# A helical minibinder against bacterial serine O-acetyltransferase

The starting design was a 93-residue minibinder that laid its first and third helices against strands and loops of serine O-acetyltransferase, an enzyme of cysteine biosynthesis.

Target sequence: MHSIDIYHAVNLPDVFFLEHPVGSVFGRAEYGTNFFAMQNCTVGGNRDRKTGELFYPVIGDNVKMYSGSKIIGKSKIGNNVTLAANTYVKDIEIPDGATVFGQSPNLVVKFLK

Starting binder: SEISDDQLARLIAQAFGVSVAEGRRIIRIAEESGADSRQFLKNLAEMENVNAQAPHSDDPARIRAMRRRVKQKFVDQLSPKGAAEFEEIVKNF

On helix 1, the binder's Ile3 rested against target Val108 and Lys110, and its Leu11 against target Phe101. Helix 3 ran from the target's Thr99 and Thr82, past Phe101, to a loop carrying Tyr66 and Ser67. All structures and binding outcomes here were computed, and none was measured. Each round altered the template, meaning the best design up to that point.

## Helix 3 and its neighbors

In round 1, I3L+K42E lowered predicted binding and was discarded. The variant could not be placed reliably on the target. Leucine reshaped the helix 1 contact, while glutamate reversed the charge of a helix 3 lysine that had hydrogen-bonded to target Thr82 and the Asn80 backbone. Either could have been responsible.

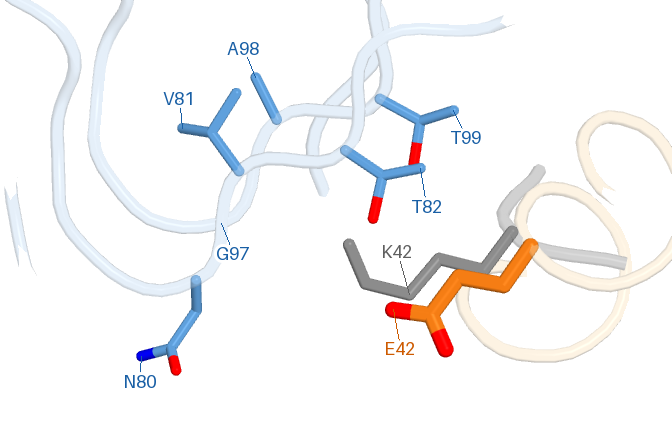
K42E near target Asn80, Thr82 and Thr99, with the old side chain gray, the new one orange and target residues blue. Only one of the repeated predictions is pictured each time, with dashes for its possible hydrogen bonds; the text goes by what most predictions agree on, which may be fewer bonds.

On the prediction for round 2, E48M made binding no different. Methionine lay against target Phe101 as the helix 3 glutamate had, and binder Leu41 also reached that ring. The greasier side chain brought no evident benefit, and the template kept Glu48.

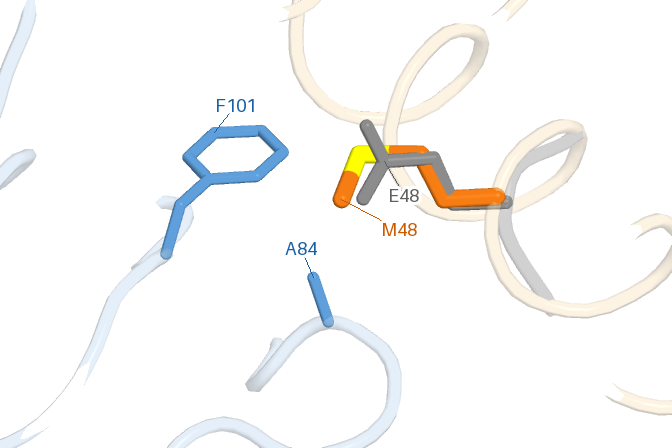
E48M beside target Ala84 and Phe101.

The modeled complex in round 3 suggested that N49E greatly tightened binding. Like asparagine, glutamate contacted target Tyr66 and hydrogen-bonded to the side chain and backbone of Ser67, but it also packed against Met38 and Ser67. Its extra methylene probably let it fill more of the site while keeping those bonds. Binder Arg38 and Leu41 also gained contact with target Phe111, and the variant became the template.

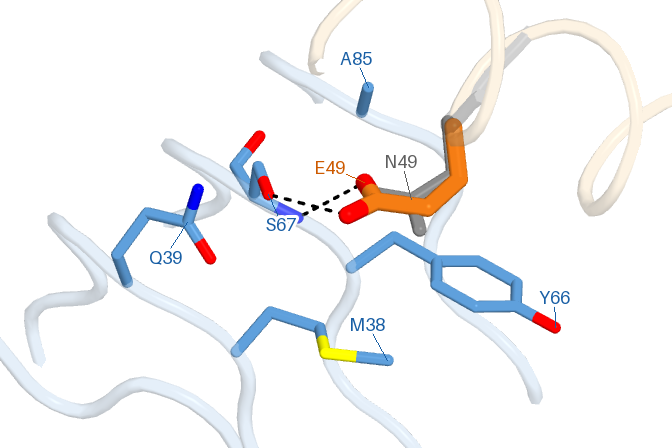
N49E among target Met38, Tyr66 and Ser67.

Swapping in R38Q+E48D in round 4 left predicted binding much like the template's. Both shorter helix 3 side chains only grazed the target: Gln38 largely gave up arginine's contact with Phe111, and Asp48 withdrew from Phe101. Binder Leu41 also lost Phe111. These contacts seemed dispensable in this setting, but the pair was not adopted.

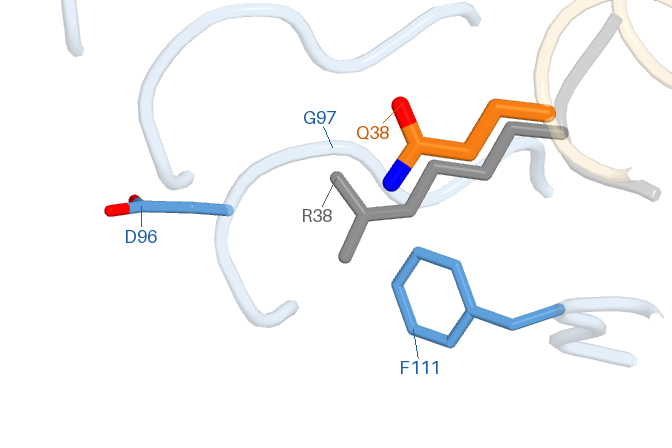
R38Q near target Gly97 and Phe111.

In round 5, L8V+E49I sharply lowered predicted binding and was rejected. No dependable pose emerged. Valine shortened a helix 1 leucine that had touched target Leu112, and isoleucine's side chain could not form the hydrogen bonds to target Ser67. Losing those bonds was a plausible cause, though the two effects were not separated.

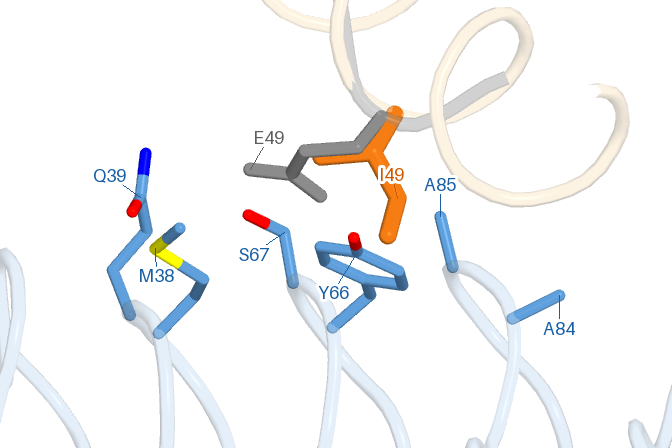
E49I, overlaid on the earlier pose, near target Met38, Tyr66 and Ser67.

## The surface around target Thr99 and Phe101

On the prediction for round 6, L41Y+K42Q made binding stronger. On helix 3, tyrosine kept leucine's contacts with target Thr99 and Lys110, although both it and binder Arg38 lost Phe111. Glutamine gave up lysine's hydrogen bonds and only brushed Thr82 and Thr99. The contacts did not explain the gain, and both substitutions entered the template.

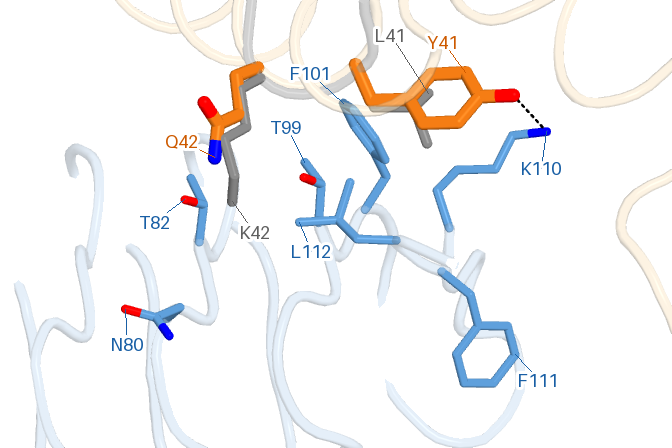
L41Y+K42Q near target Thr82, Thr99, Lys110 and Phe111.

The modeled complex in round 7 suggested that R38K left binding essentially unchanged. Lysine kept the positive charge but traded arginine's packing against target Leu112 for a hydrogen bond to the Gly97 backbone. The exchange appeared to be an even one, and Arg38 stayed.

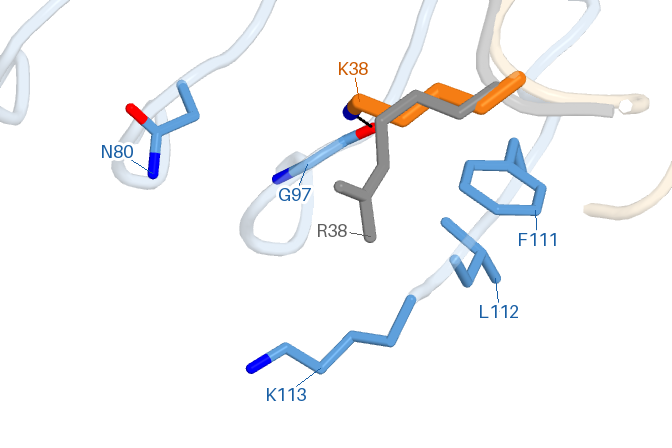
R38K near target Gly97 and Leu112.

Swapping in L11I in round 8 gave a stronger predicted binder, which became the template. Leucine on helix 1 had met only target Phe101, whereas isoleucine met Val108 as well. Branching closer to the backbone may have fitted the same hydrophobic bulk better between the two.

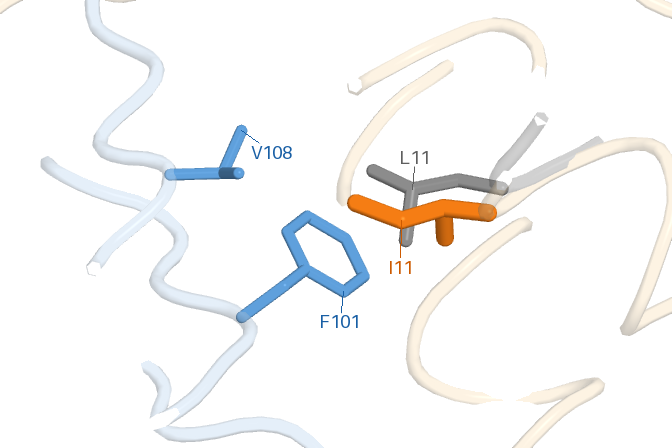
L11I beside target Phe101 and Val108.

In round 9, E48M raised predicted binding and was kept. Methionine now touched target Ala84 in addition to glutamate's partner, Phe101. Binder Tyr41 gained contact with that ring as Ala45 lost it. Since the same substitution had been neutral in round 2, its value probably depended on the intervening changes, which may have helped it settle into this nonpolar patch.

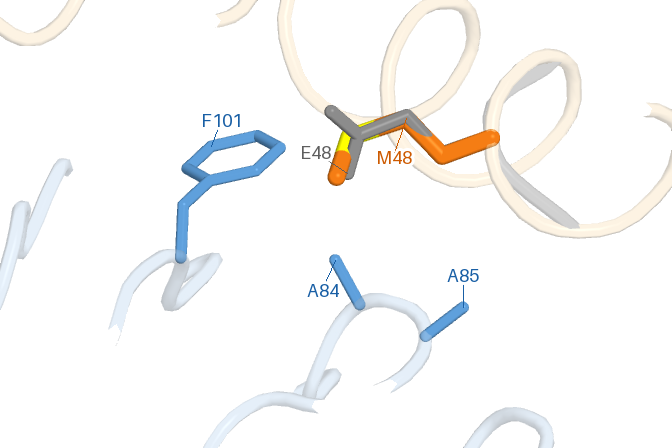
E48M beside target Ala84, Ala85 and Phe101.

## The Ser67 loop and the Phe101 ring

On the prediction for round 10, E49M+R62D made binding much weaker, and the template stood. Methionine still lay against target Met38 and Tyr66 but lost glutamate's hydrogen bonds to Ser67. Position 62, on helix 4, had no lasting target contact as either residue. The missing bonds were the likelier cause, although an indirect effect of the charge reversal remained possible.

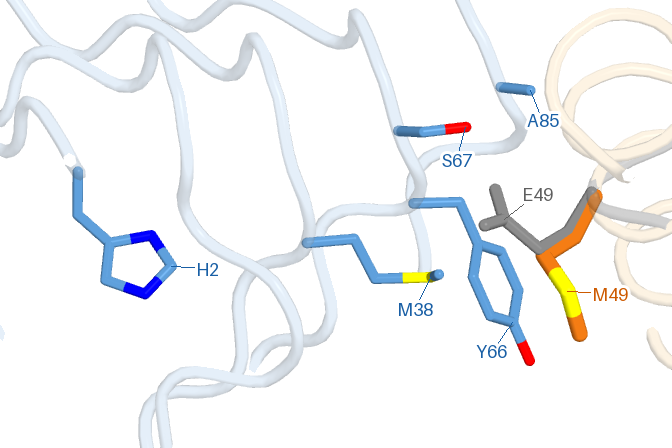
E49M among target Met38, Tyr66 and Ser67.

The modeled complex in round 11 suggested that L44S greatly loosened binding, so it was dropped. Leu44 on helix 3 had pressed against target Phe101, and the serine variant had no trustworthy pose. Small, polar serine presumably could not cover the ring, and it may also have weakened the helix.

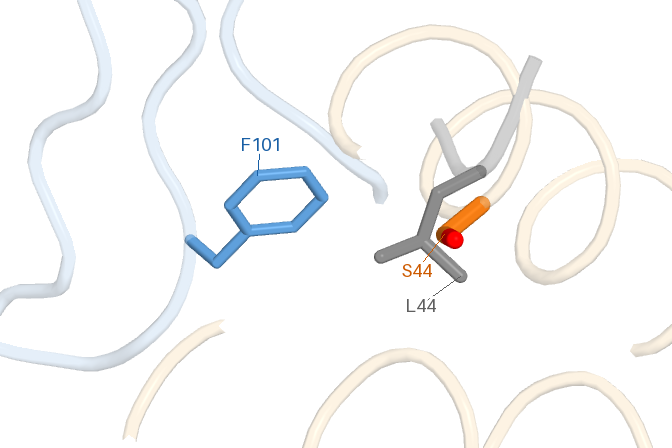
L44S, overlaid on the earlier pose, beside target Phe101.

## Along target residues 106 to 112

Swapping in Q7L+R38I in round 12 produced a stronger predicted binder, and both substitutions were carried forward. On helix 1, leucine extended glutamine's contact with target Val108 to Asn106 and Leu107, while binder Ile11 lost Val108. Ile38 touched target Leu112 as arginine had. The broader nonpolar contact at position 7 was a reasonable explanation, but neither substitution was tested alone.

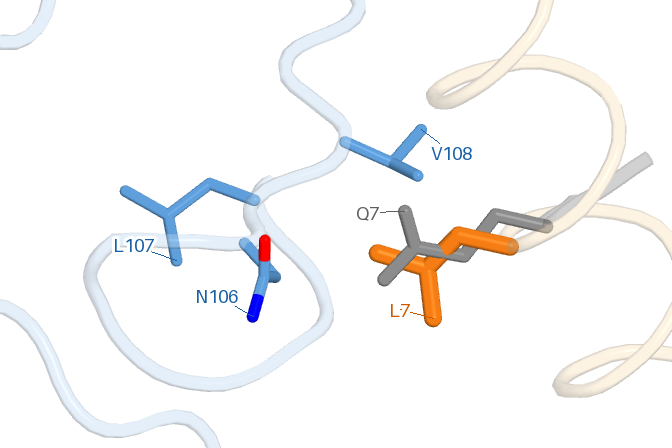
Q7L against target Asn106, Leu107 and Val108.

In round 13, L8K+E46Q lowered predicted binding steeply and was set aside. The variant's placement was uncertain. Leu8 on helix 1 had rested on target Val108, whereas Glu46 on helix 3 had only skimmed Tyr66. A lysine on that hydrophobic patch, near target Lys110, seemed the more disruptive change, though this remained an inference.

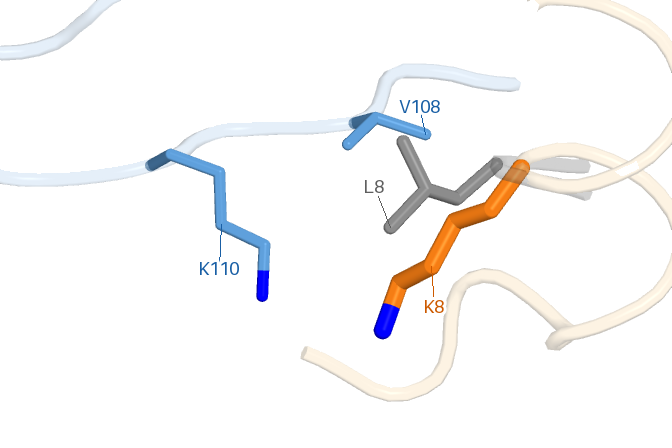
L8K near target Val108 and Lys110.

On the prediction for round 14, Y41L made binding far weaker, so Tyr41 stayed. Leucine reached the same target residues, Thr99, Phe101 and Lys110, but the packing around it shifted: binder Leu8 lost Val108, Ile38 gained Phe111 and Ala45 regained Phe101. This reversion isolated the tyrosine's value in this template. Its broad ring probably filled the space better, something the identity of its partners alone did not reveal.

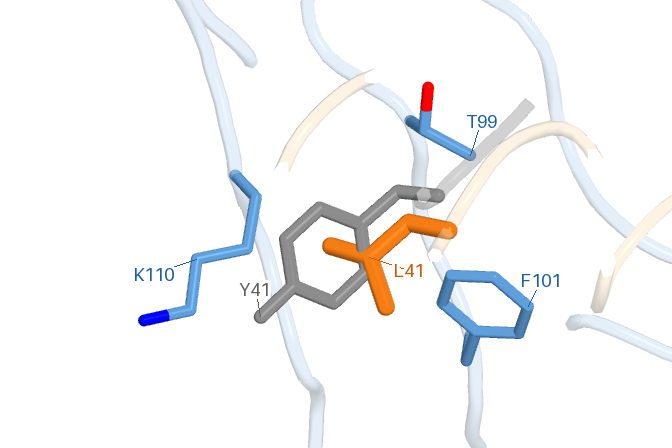
Y41L among target Thr99, Phe101 and Lys110.

The modeled complex in round 15 suggested that S4W loosened binding severely, and serine was retained. Ser4 on helix 1 had just grazed target Val108, and the tryptophan variant found no convincing pose. There may have been too little room for so large a ring.

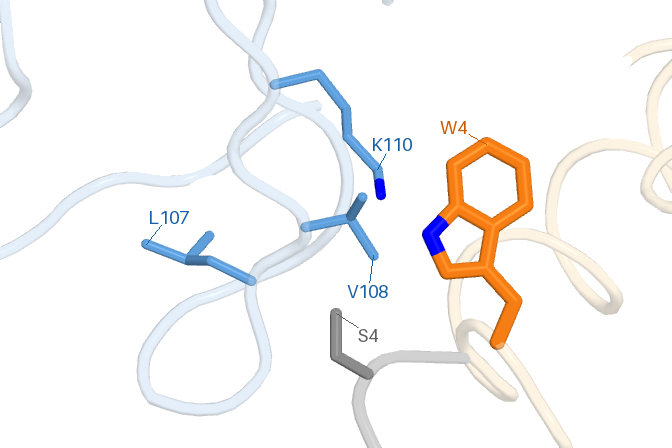
S4W, overlaid on the earlier pose, near target Leu107, Val108 and Lys110.

## Contacts at either end of the helix 3 face

Swapping in I38V in round 16 gave predicted binding on a par with the template, which kept Ile38. Valine, one carbon smaller, still touched target Leu112. Together with the earlier glutamine and lysine variants, this pointed to a tolerant position at the rim of the interface.

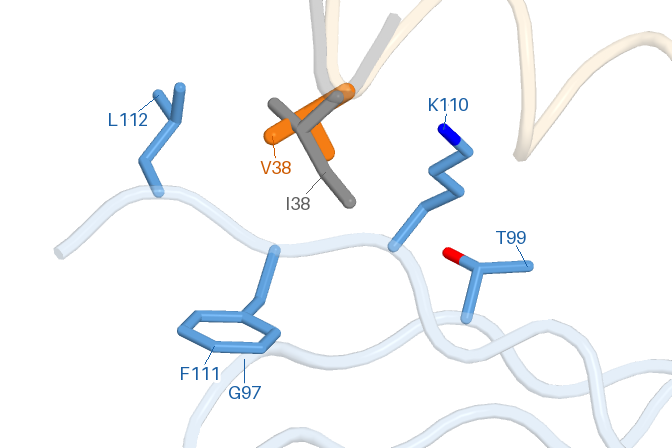
I38V near target Phe111 and Leu112.

In round 17, E49D lowered predicted binding and was not kept. Aspartate held on to target Tyr66 but lost Met38 and the hydrogen bonds to Ser67, while binder Ala45 regained Phe101. With the charge unchanged, the shorter reach was the probable cause. The similarly short starting asparagine had bonded to Ser67, so the geometry and chemistry of the polar group probably mattered too.

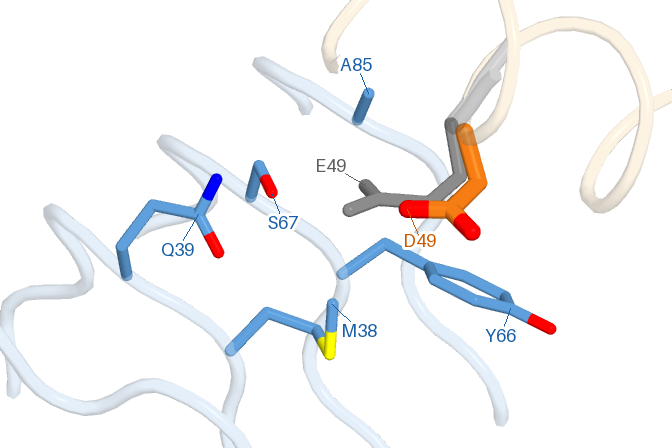
E49D among target Met38, Tyr66 and Ser67.

## What the target asked of a binder

The best design was the template from round 12, carrying Q7L+L11I+R38I+L41Y+K42Q+E48M+N49E. It was predicted to bind far better than the start, with a confidently modeled interface.

Final binder: SEISDDLLARIIAQAFGVSVAEGRRIIRIAEESGADSIQFYQNLAEMMEVNAQAPHSDDPARIRAMRRRVKQKFVDQLSPKGAAEFEEIVKNF

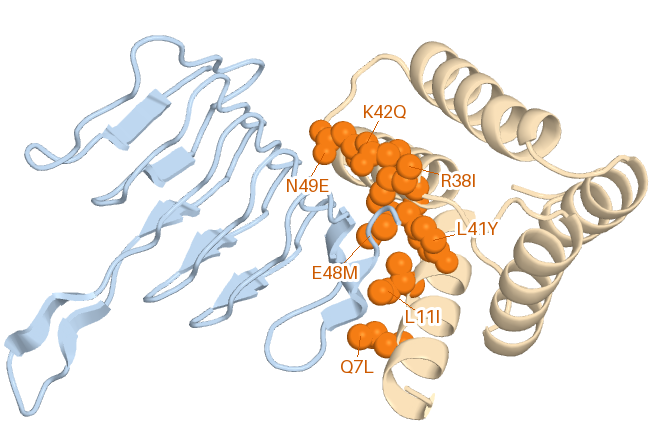
The whole final complex, with the target pale blue, the binder pale orange and side chains differing from the start as orange spheres.

The predictions favored a hydrophobic cluster around target Phe101, built from binder Ile11, Tyr41, Leu44 and Met48, with an aromatic ring preferred over leucine at position 41. Beside it, Leu7 and Leu8 covered target Val108, and the small Ala45 sat against Tyr66 and Ala84.

The main polar anchor was binder Glu49, long enough to lie against target Met38 and Tyr66 while hydrogen-bonding to Ser67. Binder Gln42 bonded to target Thr82 and Thr99 in the final model, although its own contribution was never isolated. Position 38 accepted varied side chains.

The predictions argued against serine at binder position 44, tryptophan at 4, and either shorter polar residues or, on evidence from paired substitutions, nonpolar ones at 49. Valine or lysine at 8 and glutamate at 42 also warranted caution, though each was tried only alongside another change.